Scientist: The target is a cupin from Actinomycetes: MIEDALSVTPVTPAGEVTVVAASFGELVEAHPGQPGRVASSRVLKADGVRLVHLAFDDGQQLTEHTAPVPILLQCVTGRFTIEVAERRIELAPGGIVHLTRRLPHAVTAHGESRLLITLLDSADWD

The starting nanobody, numbered sequentially along its chain, is: QVQLVESGGGLVQAGGSLRLSCAASGFTREIKQSGWYRQAPGKEREFVAAIESLLGFTYYADSVKGRFTISRDNAKNTVYLQMNSLKPEDTAVYYCAVVLTNSVGAGVEPDYWGQGTQVTVSS

Folding the sequences together gives this model.
Amino acid sequence: MIEDALSVTPVTPAGEVTVVAASFGELVEAHPGQPGRVASSRVLKADGVRLVHLAFDDGQQLTEHTAPVPILLQCVTGRFTIEVAERRIELAPGGIVHLTRRLPHAVTAHGESRLLITLLDSADWD
Amino acid sequence: QVQLVESGGGLVQAGGSLRLSCAASGFTREIKQSGWYRQAPGKEREFVAAIESLLGFTYYADSVKGRFTISRDNAKNTVYLQMNSLKPEDTAVYYCAVVLTNSVGAGVEPDYWGQGTQVTVSS
């Protein structure tokens, strides 16, 4: 089954508003996780910004990687350790970290956890 | 109908460079992650690099960090592996592979594999 082909990603037209989710509870319910993996879902694509939801099963990790644009990492549920710039940052629900473009980082979930990623796109980097 | 076609392999002296290409065609499902793996004689296949399409995240094996660069050209539906500062230890068959599920990460098992291209690095 093509999971992403069945997902609906809101696209906000100019002059309009999109409700991505009325609460984190709605966001989590709309994007179920999968056992033994990190599952991604497109949440929003709009001018200058994309939102992606990641569902981590307990103990899952995104090993060291870089993003091509600046990002915000927000803990929605559970708990994460973010390893970046020789630091270890713990995120609890509501926690937010901003990473500059191409900064190497790793993300580890403690328990079943949900991460919201905001990708900060720009014309200078597209 | 689905095809992953690798090219760019060959023989090169240590310290040299090669650029591998993997052109994808015939896929009706969106490719969520593209990667390179390699298998040396008598060894198990190992992860080399991956690029995830939705987030743009790139991952590298420790043995190739700083020397290899993965990139993607969405217009050509092609992924590349630029291999610099090649060492004899890089000698292997290199496989292109793709993930079609919404799974993310370097450890995600690919859904489809190319046939491989030989890279030989002589001292």

Every structure and binding effect here is inferred by computation, not observed.

How does F57->S, in CDR2, change the binder's engagement with the target?

Colleague: It greatly weakens predicted engagement. F57 nestles among the target's L62, H65, A67, I71 and I117, a largely hydrophobic patch. Serine is probably too small and polar to replace the ring, and the variant has no reliable binding pose.

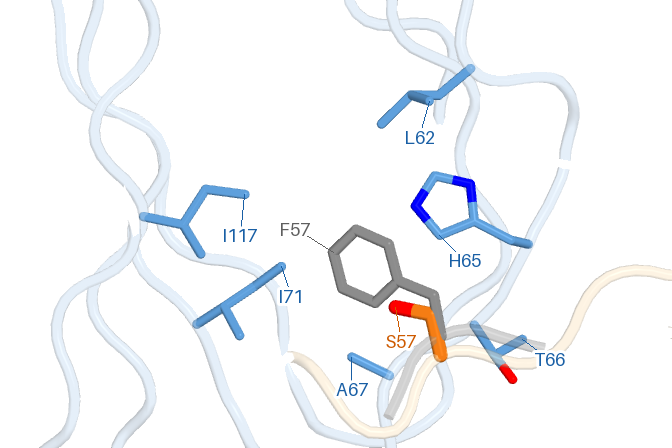
F57->S near target L62, H65, I71 and I117, with the old side chain gray, the new one orange and target residues blue. The close-ups each come from a single predicted structure, whose polar contacts are dashed; some don't hold up in repeat predictions, and the text doesn't count them.

Scientist: Does F57->K sacrifice binding strength?

Colleague: Yes, predicted strength drops sharply, again without a trustworthy pose. Lysine has more reach than serine, but would presumably bring a charge into nonpolar surroundings.

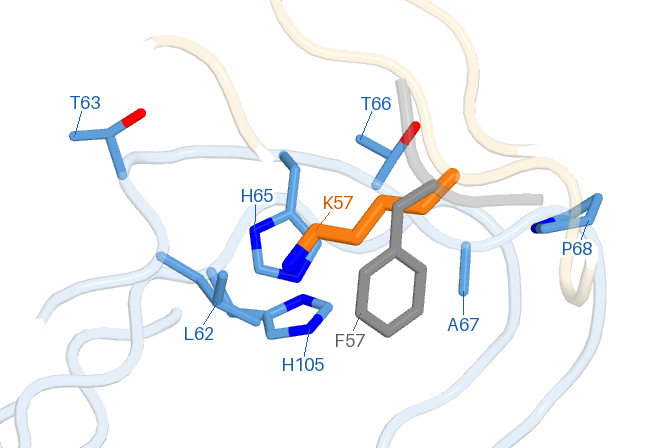
F57->K laid onto the earlier design's pose, near target L62, H65 and A67.

Scientist: How does binding shift, if at all, with N102->Y in CDR3?

Colleague: It shifts far downward in the prediction. N102 hydrogen-bonds to the target's Q34 and S40 and rests against A39. Tyrosine trades all that for a backbone hydrogen bond to target R37, while the binder's V104 loses its backbone pairing with target V38 and its contact with S40. The larger ring may dislodge this stretch of loop.

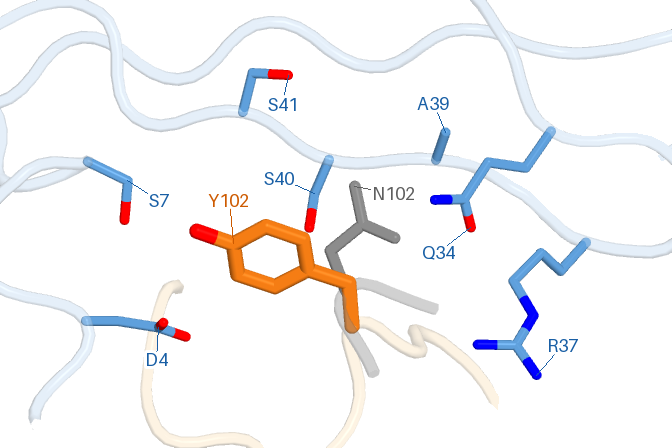
N102->Y near target Q34, R37, A39 and S40.

Scientist: How does E52->W in CDR2 compare in affinity with the baseline, or rather, taking the mutations in order, first L55->W in that same loop?

Colleague: L55->W is predicted to fall far short. L55 lies against the target's hydrophobic strand residues V52, L54, I117 and L119. Tryptophan may be too bulky there, though the variant's placement is too uncertain to tell.

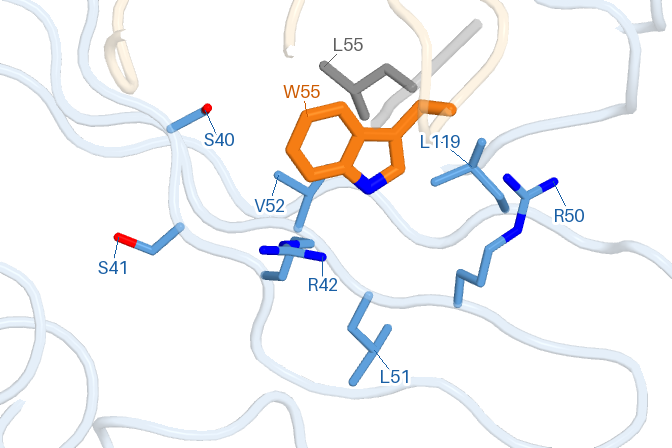
L55->W near target R42, R50, V52 and L119.

Scientist: And how does E52->W change engagement?

Colleague: It weakens modelled engagement severely. E52 only grazes target S40, and the tryptophan variant finds no convincing pose. With so little contact to lose, crowding is a plausible cause.

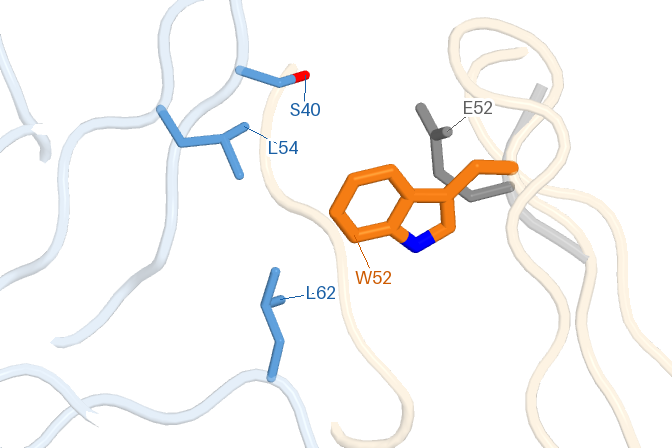
E52->W near target S40, L54 and L62.

Scientist: Does G105->F, in CDR3, cost binding strength?

Colleague: Yes, the expected cost is large. G105 just brushes target L62, and with phenylalanine the binder cannot be placed reliably. The loop may need glycine's small size or backbone freedom.

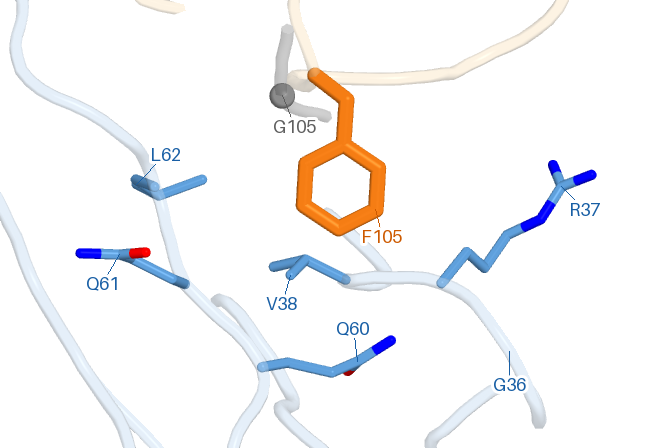
G105->F near target R37, V38 and L62.

Scientist: Which way, if any, does binding move with T101->H in CDR3?

Colleague: Predicted binding moves up, and this variant replaces the starting design as the baseline. Both residues only skim target R37. The binder's N102 loses some hydrogen bonding to target S40, and V104 loses contact with that serine too, so the contacts don't explain the gain.

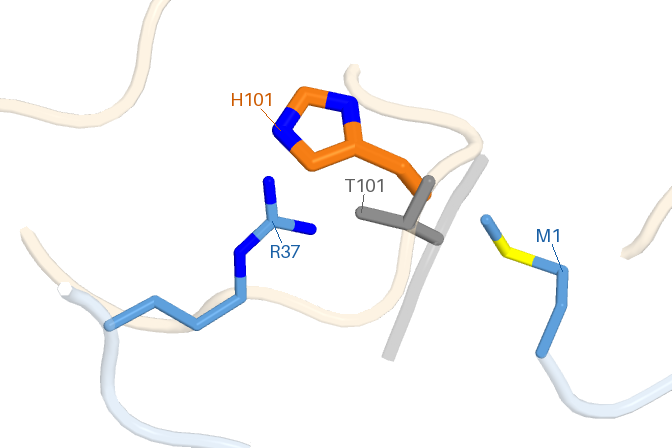
T101->H near target M1 and R37.

Scientist: How does S103->G, also in CDR3, measure up to that baseline?

Colleague: It matches it closely in computed affinity. S103 leans on target R37, whereas glycine hardly reaches R37 or V38. Perhaps in compensation, the binder's H101 gains a hydrogen bond to R37, and N102 recovers its backbone bonding to target S40. The baseline stays as it is.

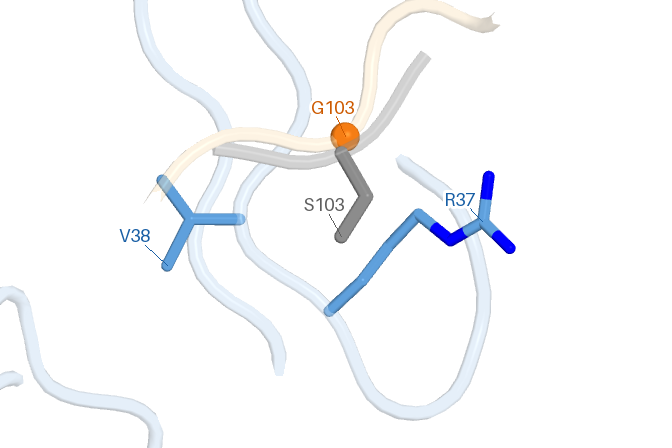
S103->G near target R37 and V38.

Scientist: What does R29->S/E30->M/F57->Y, spanning CDR1 and CDR2, do to engagement?

Colleague: It leaves predicted engagement much weaker, with no dependable pose. In the baseline, R29 has no steady target contact, E30 only grazes target R42, and F57 sits in its hydrophobic patch. Burying tyrosine's hydroxyl could be costly, but this round cannot separate the three mutations.

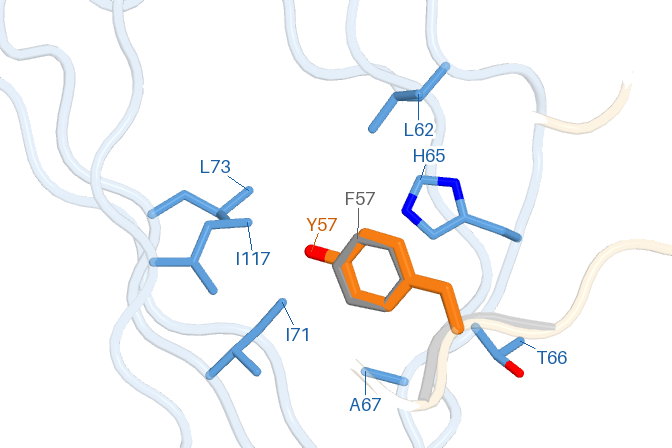
F57->Y near target L62, H65, I71 and I117.

Scientist: Does F57->Q give up binding strength?

Colleague: Yes, a great deal, according to the prediction. No credible pose emerges to replace the ring's contacts. Glutamine is uncharged and larger than serine, which suggests that the missing ingredient is the nonpolar ring itself.

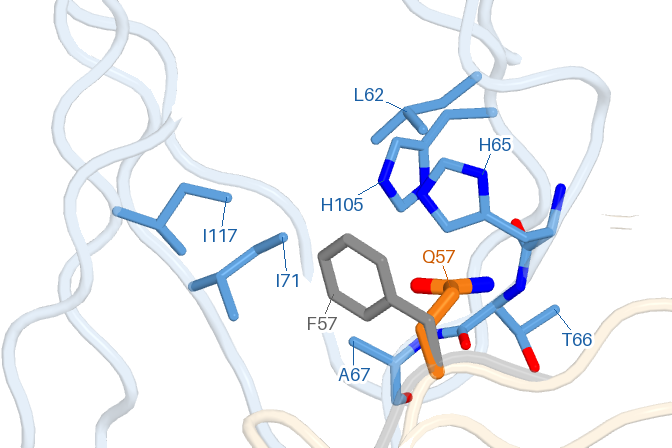
F57->Q laid onto the earlier design's pose, near target L62, H65, I71 and I117.

Scientist: Is there any shift in binding with L55->P?

Colleague: Modelled binding shifts downward. Proline keeps contact with target I117 and L119 but loses target V52 and L54. The binder's own L54 swaps its backbone hydrogen bond to target R50 for simple packing. In CDR3, N102 loses contacts with target A39 and S40, although V104 now reaches target L54. Proline's constrained backbone may alter how the binder sits.

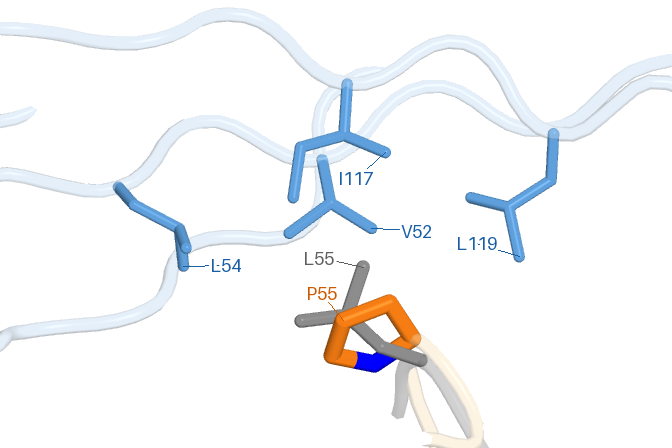
L55->P near target V52, L54, I117 and L119.

Scientist: How does L54->S, in the binder's CDR2, compare with the baseline?

Colleague: Its predicted affinity falls far short. The leucine fits against target S41, R42 and V52. Serine keeps the backbone hydrogen bond to target R50 and adds a hydrogen bond to R42, but the packing disappears, as does the binder's N102 contact with target A39. A new polar bond apparently cannot repay the lost nonpolar surface.

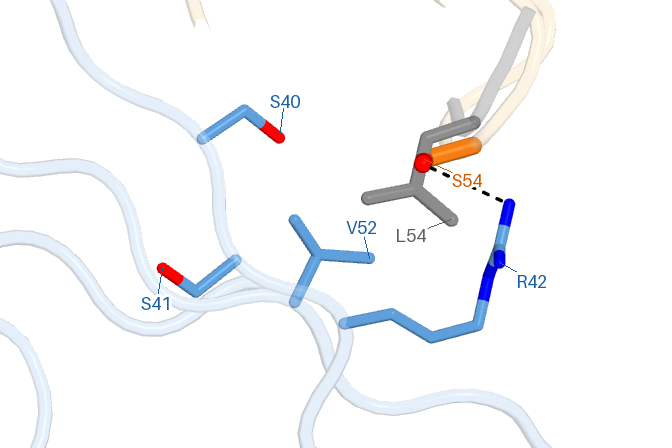
Binder L54->S near target S40, S41, R42 and V52.

Scientist: How would F57->W affect engagement?

Colleague: It is expected to weaken it greatly. Tryptophan still meets target L62, H65, A67 and I117, but exchanges I71 for target L54, while the binder's N102 gains packing against target S40. Such similar contacts don't readily explain so large a drop. I infer that the site prefers phenylalanine's particular shape, and that being aromatic is not enough.

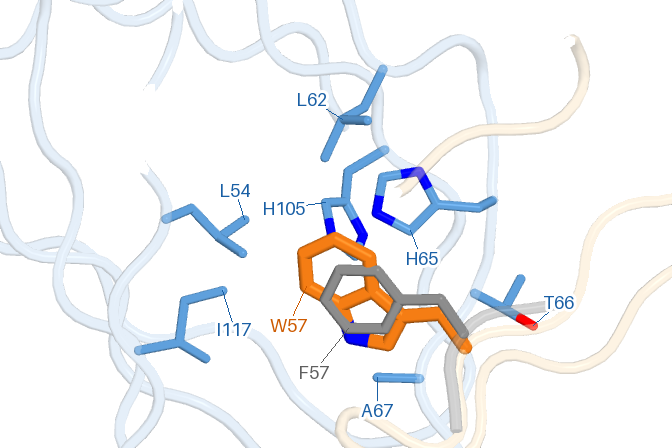
F57->W near target L54, L62, H65, A67 and I117.

Scientist: Does G56->L/Y59->E/S103->T, across CDR2 and CDR3, sacrifice strength?

Colleague: Yes, computed strength falls steeply, and the pose becomes uncertain. Beforehand, G56 lightly touches target T66 and P68, Y59 lies against T63 and H65, and S103 against R37. Replacing tyrosine's ring with a charge may hurt, but no single mutation can be blamed.

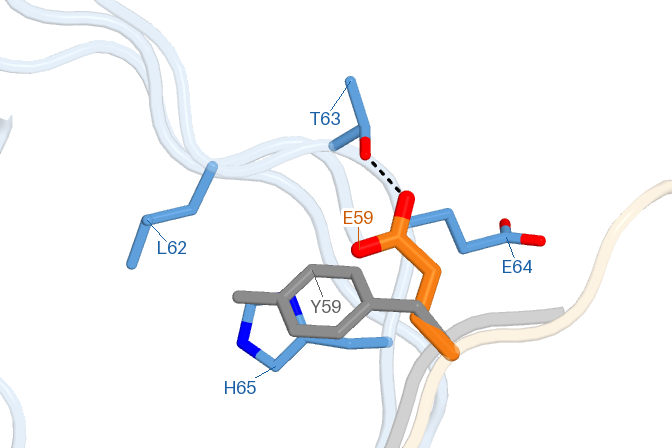
Y59->E near target L62, T63, E64 and H65.

Scientist: How does binding shift, if at all, with L55->G/G56->E/S103->G in those same loops?

Colleague: It shifts upward in the prediction, and all three join H101 in the baseline. G55 gives up leucine's hydrophobic packing, but E56 forms a salt bridge with target R50 and rests on P68, which glycine only brushed. G103 makes little contact, while H101 hydrogen-bonds to target R37.

The neighbors adjust too. The binder's L54 gains target S40, F57 trades target L62 and I71 for L119, and N102 loses a hydrogen bond to the S40 backbone. Glycine at 55 may give the loop freedom to position the glutamate. Since S103->G alone changes little, the CDR2 pair is the likelier source of the gain, though neither member is tried alone.

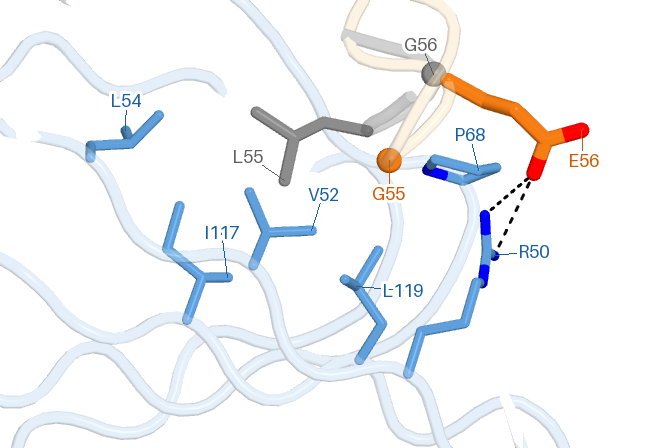
L55->G/G56->E near target R50, V52, P68 and L119.

Scientist: Where does E30->L, in CDR1, stand against this baseline?

Colleague: It is about level in predicted affinity and is not carried forward. E30's salt bridge with target R42 gives way to leucine contact with target D4, and the binder's K32 gains a hydrogen bond to the backbone of target S40. These changes may roughly cancel.

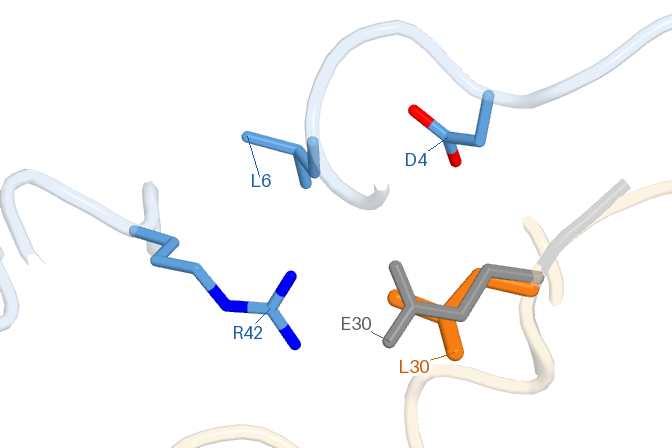
E30->L near target D4, L6 and R42.

Scientist: How does the binder's L54->G change engagement?

Colleague: It weakens predicted engagement sharply. The backbone hydrogen bond to target R50 survives, but leucine's contacts with S40, S41, R42 and V52 vanish. The binder's E56 switches its salt bridge from target R50 to R42 and its packing from P68 to L119, which F57 no longer touches. As with serine, the missing hydrophobic bulk seems to matter.

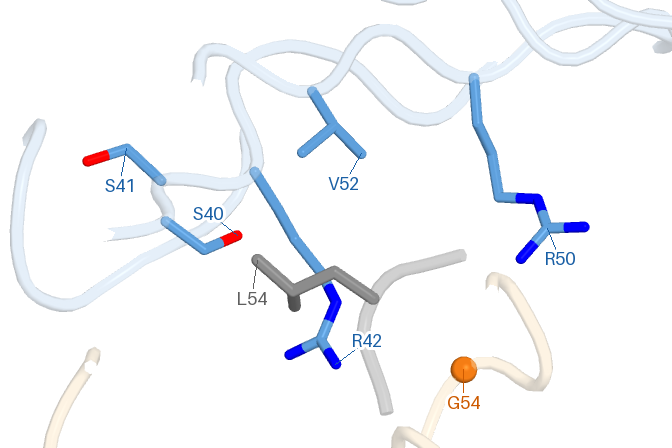
Binder L54->G near target S40, S41, R42, R50 and V52.

Scientist: Which design comes out best overall?

Colleague: The one carrying L55->G/G56->E/T101->H/S103->G, which has a confidently modelled interface and is predicted to bind far better than the start: QVQLVESGGGLVQAGGSLRLSCAASGFTREIKQSGWYRQAPGKEREFVAAIESLGEFTYYADSVKGRFTISRDNAKNTVYLQMNSLKPEDTAVYYCAVVLHNGVGAGVEPDYWGQGTQVTVSS

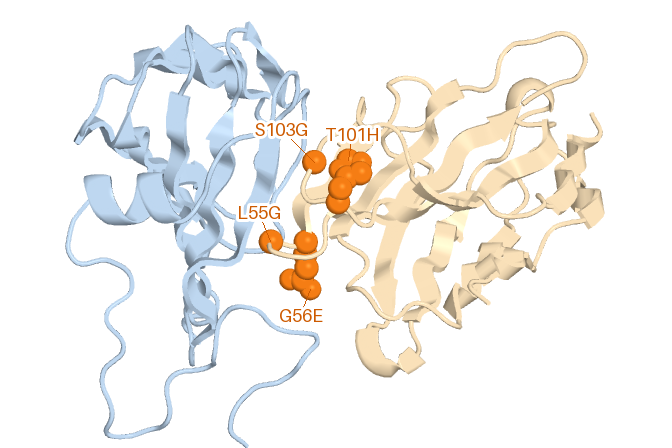
The whole final complex, with the target pale blue, the binder pale orange and side chains that differ from the start as orange spheres.

Scientist: What does this target want from a binder?

Colleague: The predictions favor two hydrophobic anchors in CDR2: leucine at 54 against target S40, S41, R42 and V52, and phenylalanine at 57 against H65, A67, I117 and L119. Between them, they favor glycine at 55 together with a glutamate at 56 that reaches target R50. In CDR3, they favor histidine at 101 near target R37 and asparagine at 102, whose backbone pairs with target S40.

Further contacts come from the binder's T58 with target T66, Y59 with L62, T63 and H65, framework K65 with E64, and V104 with V38, though none is mutated alone. Position 30 tolerates leucine, and 103 takes serine or glycine.

The predictions disfavor shrinking binder position 54, putting polar, charged or larger side chains at 57, proline at 55, and bulky aromatics at 52, 55, 102 or 105.